# Designing a minibinder for a Phenylobacterium response regulator

The target is a response regulator from Phenylobacterium sp.

Target sequence: MSHRPVILLVDDDVTLLQAIAQILGAESFEVVLADQPNLATQFLNNLNVDLAIVDIFMPERDGVELIRDIKARRPDLPIIAMSGGWRSINPDTVLEMARALGAEAGLIKPFDRAALLATVHKALRDRTPSG

Starting binder sequence: PSVLDWAVSEVRKLGLSEEAVESFRKVFEALEKPILSSKKGEKLFDPDDDEDIRMILKFMLVNADDISEENREKAFKIAKKGLKRLFEIRDANQ

Predicted complex (target, then binder):
């Protein structure tokens, strides 16, 4: 009946994860939540994930390494990087650095519902390899 | 030569793949303009804090998984020196 894209969401902020999952679930997406990189890897091994949203600067966990590992494993999987910034570096600069990692798009924390949905829909629409 | 050209040239001597050199260049370049256009006293990150430099280096070396520990330390020193020089150039243009 319904076929839902599967979105992997990775951030150690469980409250934020749950808020994003509520928004995306209302829009007919299936969301799997990982509060640590090892759980994200398990989901990638066991599910056909269609999109990953990854927090770059997790305090005790390596979002940079995770993005690299996702791209090595699934080079066609679109990745949206999330960032609230780092030190005093402008978030736009952080997202430009994330593009070197292979992230396709970025979300600057805090973001609203409209920004989240627009970014997710664009990433799913622009998926390779048909491109 | 520009600081970017110098840093990329030094990293290339480490025998990295073209993809790895390109990732280093892209990240260094992304930081170059914000540093040079910032005002004296404005802290983007601390180039004397090795933790800050190592975080940036994670982005720079994303495509260099096979880099030796010795060459990773050389890349760290190149990145630190290059990024510190950008702040010095910014300060000189105040």
């Amino acid at each position: 009946m319904s076929h839902r894209p599967v979105i992997l969401l990775v951030d150690d902020d469980v409250t934020l994860l749950q808020a994003i999952a509520q928004i995306l679930g209302a829009e007919s997406f299936e969301v799997v939540l990982a509060d640590q990189p090892n759980l994200a890897t398990q989901f990638l091994n066991n599910l056909n994930v269609d999109l990953a949203i990854v927090d770059i600067f997790m305090p005790e966990r390596d979002g940079v390494e995770l993005i690299r590992d996702i791209k090595a494993r699934r080079p066609d999987l679109p990745i949206i990087a999330m960032s609230g910034g780092w030190r005093s570096i402008n978030p736009d600069t952080v997202l430009e650095m994330a593009r070197a990692l292979g992230a396709e798009a970025g979300l600057i924390k805090p973001f609203d519902r409209a920004a989240l949905l627009a970014t997710v829909h664009k990433a799913l629409r622009d998926r390779t390899p048909s491109g | 030569p520009s600081v970017l050209d110098w840093a990329v040239s030094e990293v290339r001597k480490l025998g990295l793949s073209e993809e790895a050199v390109e990732s280093f260049r892209k990240v260094f370049e992304a930081l170059e303009k914000p540093i040079l256009s910032s005002k004296k006293g404005e802290k983007l990150f601390d180039p004397d804090d090795d933790e800050d430099i190592r975080m940036i280096l994670k982005f720079m070396l994303v495509n260099a998984d096979d880099i030796s520990e010795e060459n990773r330390e050389k890349a760290f020193k190149i990145a630190k020196k290059g990024l510190k020089r950008l702040f010095e150039i910014r300060d000189a243009n105040q």

Every structure and outcome described here is a computational prediction, and none has been confirmed by experiment.

## The binder's helices and the loop after helix 3

What happens if the binder changes A to M at position 30 and F to L at position 59? A30, in helix 2, rests against the target's E96, while F59, in helix 3, nestles among the target's I56, F57, V64, M97 and L101.

Result: Predicted affinity decreases sharply, so the starting design remains the baseline, the best design so far. The mutant cannot be placed on the target with confidence, leaving no new contacts to interpret. Leucine may underfill the hydrophobic patch, but either replacement could be responsible.

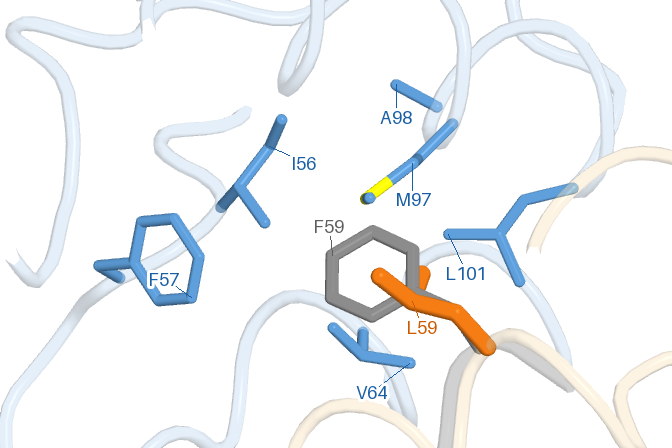
F to L at position 59, with the old side chain in gray, the new one in orange and target residues I56, F57, V64, M97, A98 and L101 in blue. In every panel, a dashed line is a polar contact in that particular model; the description keeps to bonds found in a majority of the models.

What about A to E at position 30, beside the target's E96, together with N to K at position 63, a loop site that only grazes the target's A100?

Result: The pair is predicted to be deleterious and is dropped. K63 stays at the margin, while E30 lies against the target's E96. Repulsion between these two negative charges is a plausible cause.

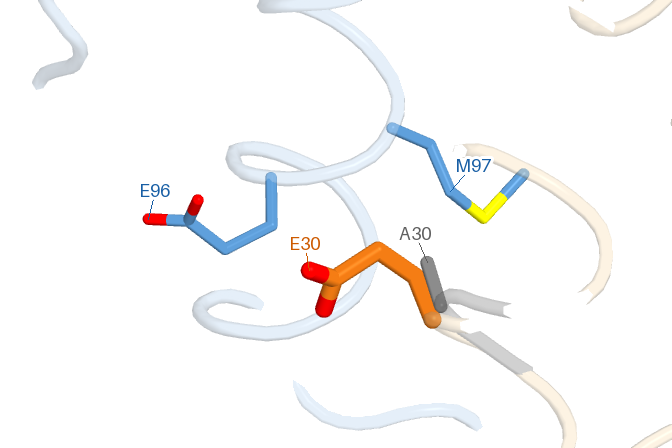
A to E at position 30, with target residues E96 and M97.

How does the binder respond to F to M at position 59 and V to E at position 62? F59 sits in the hydrophobic patch, and V62, in the following loop, leans on the target's R68 and L101.

Result: There is a large decrease in predicted affinity, and the baseline stands. M59 keeps most of the ring's partners but misses the target's I56, and E62 touches the target's L101 but no longer R68. Poorer filling of the patch and a charge beside a nonpolar surface may both contribute.

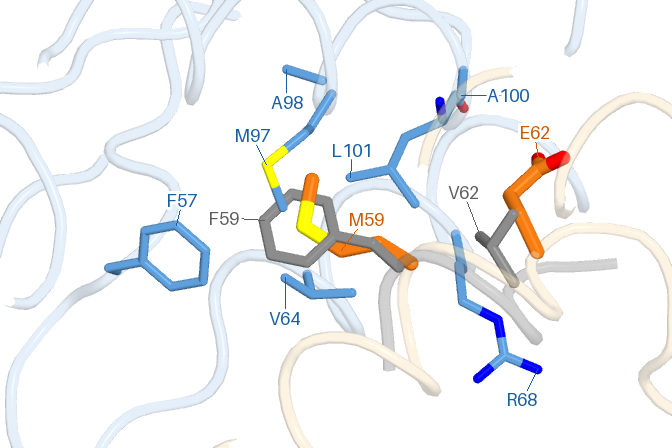
F to M at position 59 and V to E at position 62, with target residues including F57, V64, R68, M97 and L101.

Does R to L at position 72 matter? This helix 4 arginine has no consistent partner on the target.

Result: The replacement is predicted to be neutral and is not kept. Leucine finds no partner either, which probably explains why removing the charge has so little effect.

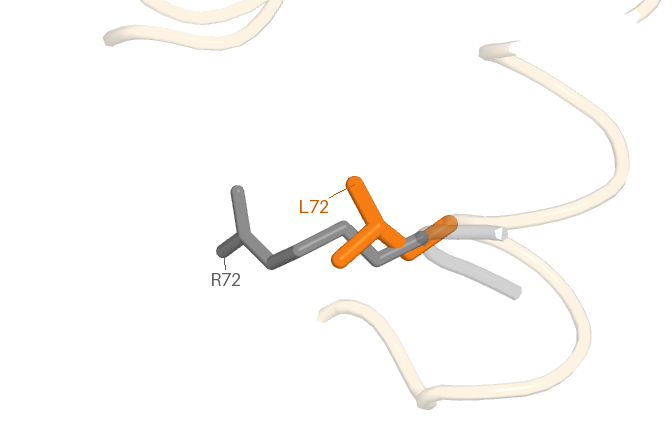
R to L at position 72, with no target residue near enough to be drawn.

What follows from M to I at position 55 and D to S at position 65? M55, in helix 3, lies against the target's F57 and W86, and the loop residue D65 forms a salt bridge with the target's R68.

Result: Predicted affinity is essentially unchanged, as is the baseline. I55 meets the same aromatic rings, whereas S65 gives up the bridge. That ion pair may be worth little, as is common where water competes for the charges.

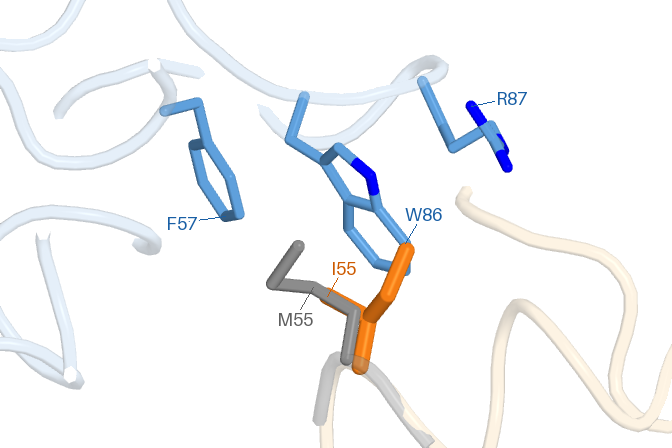
M to I at position 55, with target residues F57, W86 and R87.

## The target's W86 to N90 loop and the surface around M97

What does L to F at position 44 do? The backbone of this binder loop residue hydrogen-bonds to the backbone of the target's S88 and I89.

Result: Predicted affinity increases greatly, and this mutant becomes the baseline. F44 now pairs its backbone with the target's N90 and rests on T93. Elsewhere, the binder's V27 reaches the target's L101, D49 bridges to the target's R87, and E51 meets the target's W86. The binder's A30, P34 and F45 let go of the target's E96, T93 and W86, respectively. The gain probably comes from this resettling of the interface, and need not lie in the ring's own contacts.

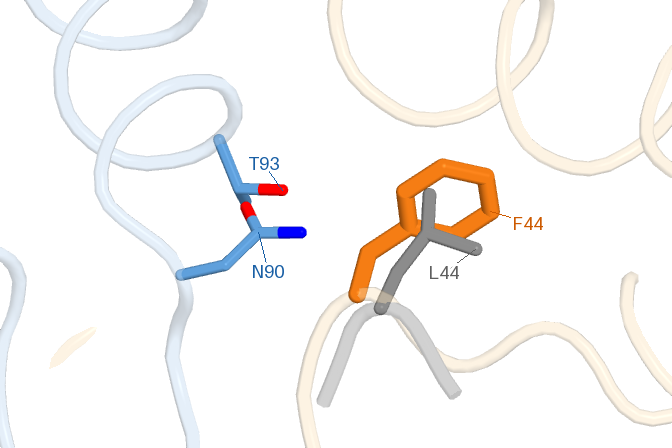
L to F at position 44, with the old binder laid onto the new pose and target residues N90 and T93 shown.

In helix 3, E51 now lies against the target's W86 and R87. What comes of E to W at position 51?

Result: The effect is predicted to be neutral, so glutamate stays. Tryptophan touches the same residues, and the binder's K43 gains a backbone hydrogen bond to the target's N90. Extra bulk here seems to add little.

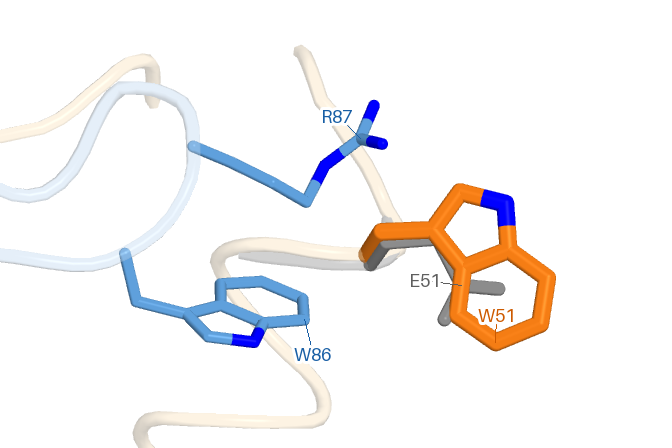
E to W at position 51, with target residues W86 and R87.

How do S to L at position 23 and V to T at position 62 fare? S23, in helix 2, just brushes the target's L101. V62 contacts the target's V64, E65, R68 and L101, with a backbone hydrogen bond to R68.

Result: Predicted affinity holds steady, and neither replacement is retained. L23 settles against the target's L101 while the binder's V27 loses it, and T62 keeps only its packing against the target's R68 and L101. Gains and losses may cancel.

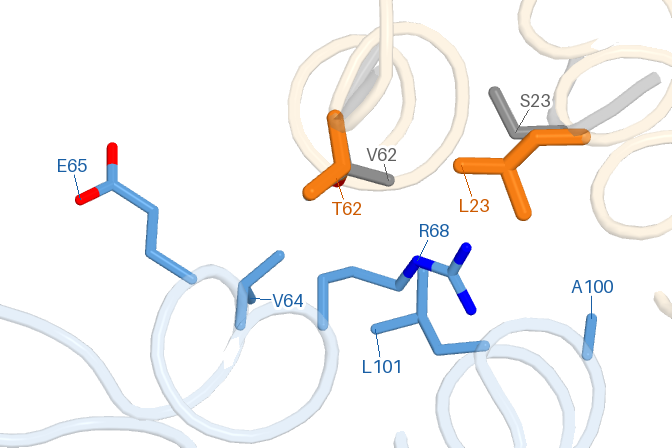
V to T at position 62 and S to L at position 23, with target residues V64, E65, R68, A100 and L101.

V27, in helix 2, is tucked against the target's M97 and L101. What should we expect from V to Y at position 27?

Result: This replacement is predicted to be strongly deleterious and is discarded. Yet tyrosine keeps both partners, adds the target's A100 and hydrogen-bonds to the backbone of L101, while the binder's K26 bonds to the backbone of the target's A100. These contacts do not explain the loss, though the large, partly polar ring may fit less comfortably than valine.

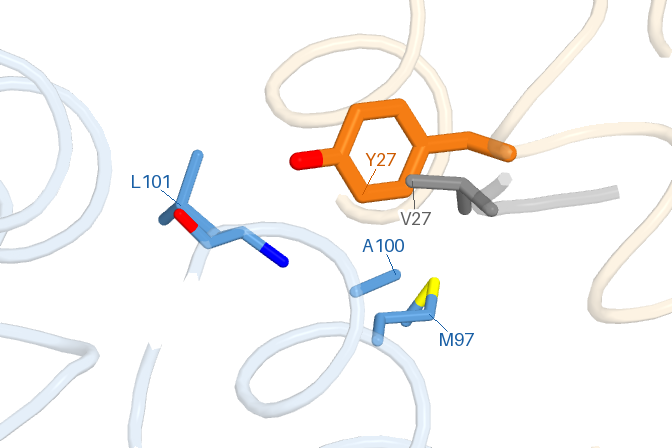
V to Y at position 27, with target residues M97, A100 and L101.

What if the binder takes D to E at position 49 and I to W at position 56? Its loop residue D49 pairs with the target's R87, and its I56, in helix 3, touches the target's I89 and M97.

Result: Predicted affinity decreases steeply, leaving the baseline in place. E49 hardly reaches the target's R87, and W56 spreads over the target's I89, T93, V94 and M97. The binder's E51 and D52 rearrange their contacts, and F44 comes off the target's T93. The bulky tryptophan may be crowding out F44, although this mutant cannot separate the two replacements.

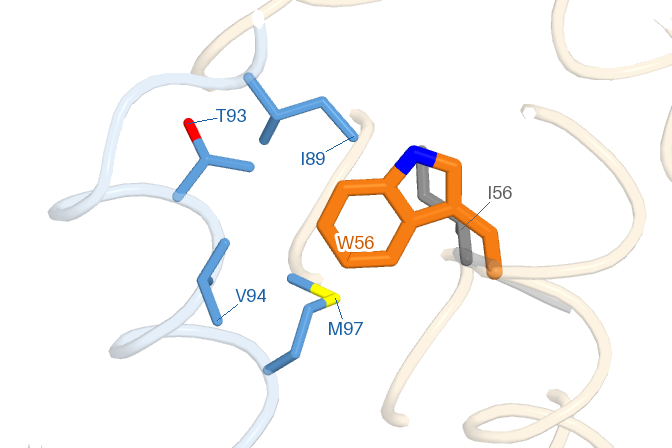
I to W at binder position 56, with target residues I89, T93, V94 and M97.

And M to F at position 55, where methionine currently contacts the target's F57, W86 and I89?

Result: The mutant is predicted to be neutral and is set aside. F55 keeps the target's W86 and I89, but both it and the binder's F59 lose the target's F57, with F59 picking up A98 instead. One hydrophobic arrangement appears to stand in for another.

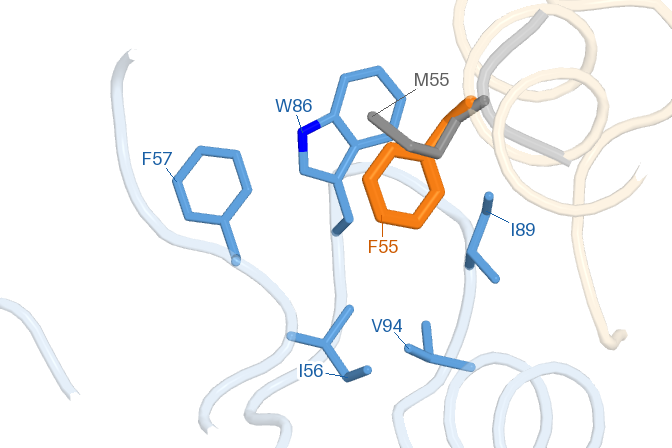
M to F at position 55, with target residues I56, F57, W86, I89 and V94.

## The charged rim and helix 2

What is the effect of P to K at position 34 combined with K to R at position 58? P34, in helix 2, has no lasting target contact in the baseline, and K58, in helix 3, forms a salt bridge with the target's D62.

Result: The pair is predicted to be beneficial, and both replacements join F44 in the new baseline. K34 forms a salt bridge with the target's D92 and lies against T93, while R58 preserves the existing bridge. The new contacts make position 34 the likelier source, but this mutant alone cannot establish that.

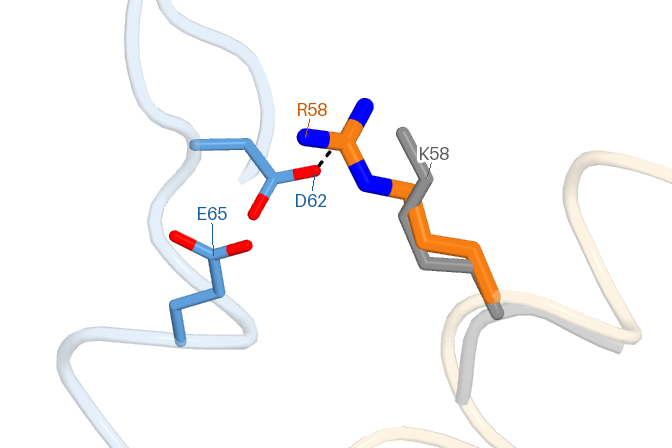
K to R at position 58, with target residues D62 and E65.

Where do F to V at position 44 and D to N at position 52 lead? F44 engages the target's N90 and T93. D52, in helix 3, bridges to the target's R87 and touches S88 and I89.

Result: Predicted affinity stays level, and the baseline is kept. V44 preserves both contacts. N52 trades the bridge for a hydrogen bond to the target's S88, and the binder's K43 and D46 add backbone hydrogen bonds to the target's N90 and S88, respectively. A ring at position 44 thus seems dispensable here, though the new bonds may be compensating.

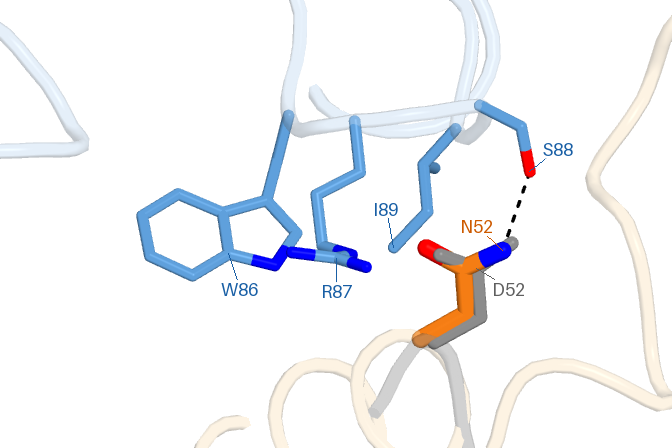
D to N at position 52, with target residues W86, R87, S88 and I89.

What happens with D to T at position 49, whose aspartate is paired with the target's R87?

Result: This is predicted to be neutral and is not carried forward. Threonine makes no stable contact with the target. The lost bridge appears to matter little, perhaps because the binder's D52 also pairs with that arginine.

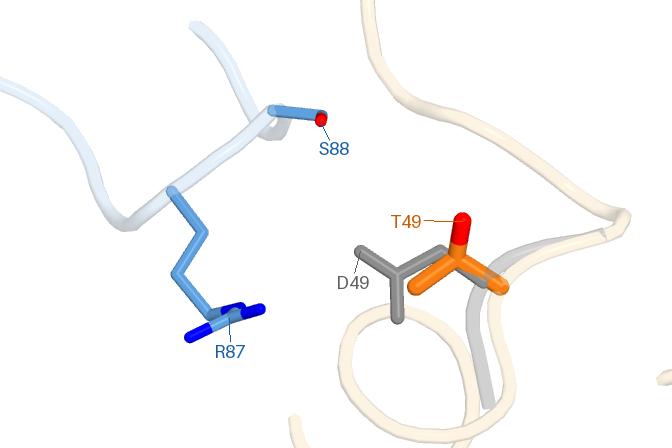
D to T at position 49, with target residues R87 and S88.

How about V to K at position 27, where valine lies against the target's M97 and L101?

Result: A large decrease in predicted affinity rules this mutant out. K27 keeps only L101. The binder's L31 loses the target's M97, F59 loses the target's I56, and K34 switches from the target's D92 to E96. A charge in this nonpolar region likely unsettles the surrounding packing.

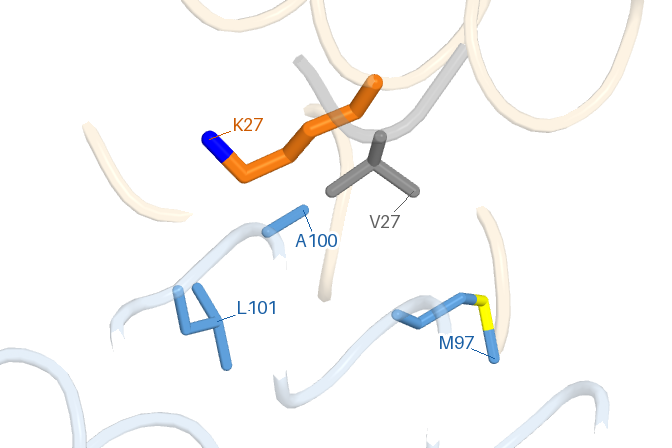
V to K at position 27, with target residues M97, A100 and L101.

R58 bridges to the target's D62. What does the reversal, R to K at position 58, do?

Result: Predicted affinity is about the same, and the baseline keeps arginine. Lysine makes the same bridge, so either positive residue seems to serve. Since this mutant still carries K34, the earlier gain can be traced mainly to P to K at position 34.

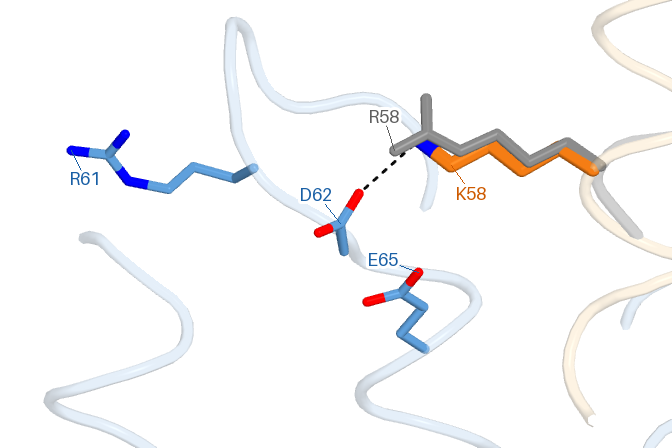
R to K at position 58, with target residues R61, D62 and E65.

What does D to E at position 49 do on its own, lengthening a side chain that pairs with the target's R87?

Result: It is predicted to be neutral, and aspartate remains. E49 has no regular partner, and the binder's D52 also loses its bridge to the target's R87, so neither bridge looks essential. Although the baseline has since changed, this points to tryptophan at binder position 56 as the likely cause of the earlier double mutant's loss.

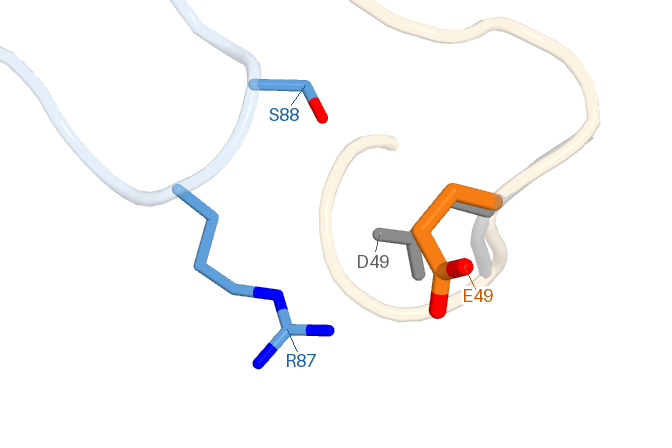
D to E at position 49, with target residues R87 and S88.

What of V to R at position 27, again replacing the valine that meets the target's M97 and L101?

Result: Arginine is predicted to be highly deleterious and is rejected. It only skims the target's A100 and L101. Among other shifts, the binder's L31, D52 and N63 lose their hold on the target's M97, bridge to R87 and contact with R68, respectively, while K34 gains the target's E96. Tyrosine, lysine and arginine are all larger and more polar than valine, which suggests that this site needs a compact, nonpolar side chain.

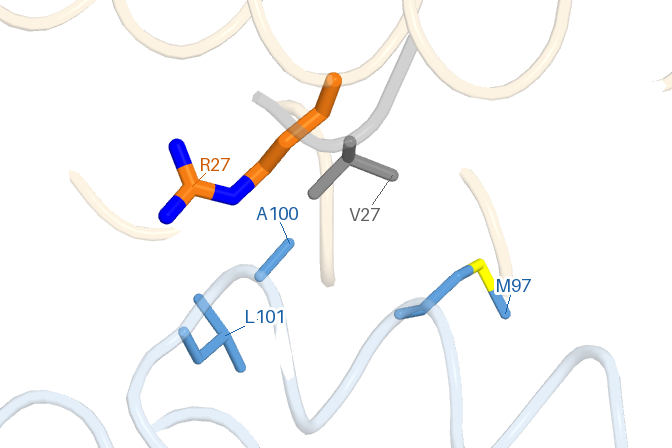
V to R at position 27, with target residues M97, A100 and L101.

Do K to R at position 26 and E to D at position 51 make a difference? K26, in helix 2, rests on the target's A100, and E51 on the target's R87.

Result: Predicted affinity shows no appreciable change, and neither is adopted. R26 keeps the same contact, while D51 touches the target's W86 and R87 and forms a salt bridge with the latter. Adding a bridge to this arginine seems to matter as little as removing one.

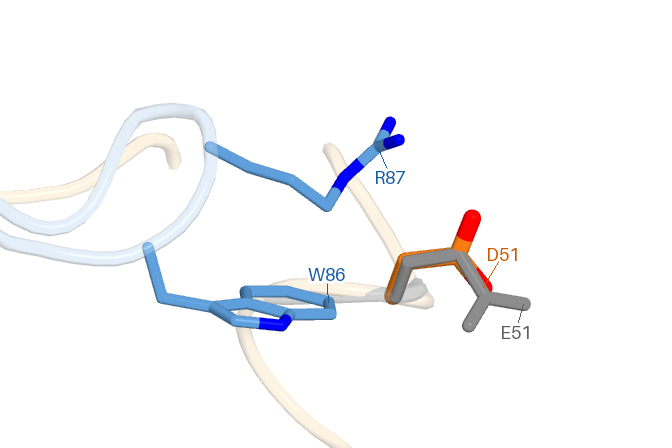
E to D at position 51, with target residues W86 and R87.

## The whole interface

The best design overall carries L to F at position 44, P to K at position 34 and K to R at position 58. Its predicted affinity is far higher than that of the starting design, and its interface is modelled with confidence.

Final binder sequence: PSVLDWAVSEVRKLGLSEEAVESFRKVFEALEKKILSSKKGEKFFDPDDDEDIRMILRFMLVNADDISEENREKAFKIAKKGLKRLFEIRDANQ

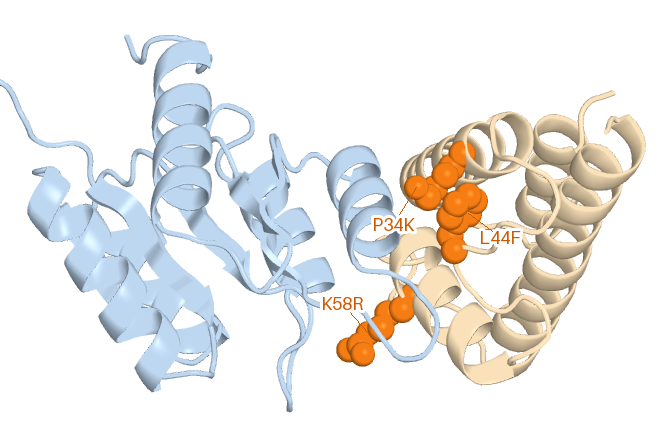
The final complex, with the target in pale blue, the binder in pale orange and the side chains that differ from the start as orange spheres.

What, then, does this target want from a binder? The predictions favor a closely fitted hydrophobic center, with the binder's V27, L31, I56, F59 and V62 covering the surface around the target's M97 and L101. Position 27 does best small and nonpolar. Phenylalanine at 59 and isoleucine at 56 look worth keeping, though each is replaced only in double mutants. Position 55 is more tolerant, accepting methionine, isoleucine or phenylalanine beside the target's W86.

Around that center, the predicted gains come from position 44, with its backbone paired to the target's N90 and a hydrophobic side chain by T93, and from lysine at position 34 facing the target's D92. Position 58 can offer either lysine or arginine to the target's D62, while salt bridges to the target's R87 and R68 appear optional.

The predictions argue most clearly against large or charged residues at binder position 27. Less directly, they disfavor tryptophan at 56, loss of the ring at 59, and glutamate at 62 or at 30, where it faces the target's E96.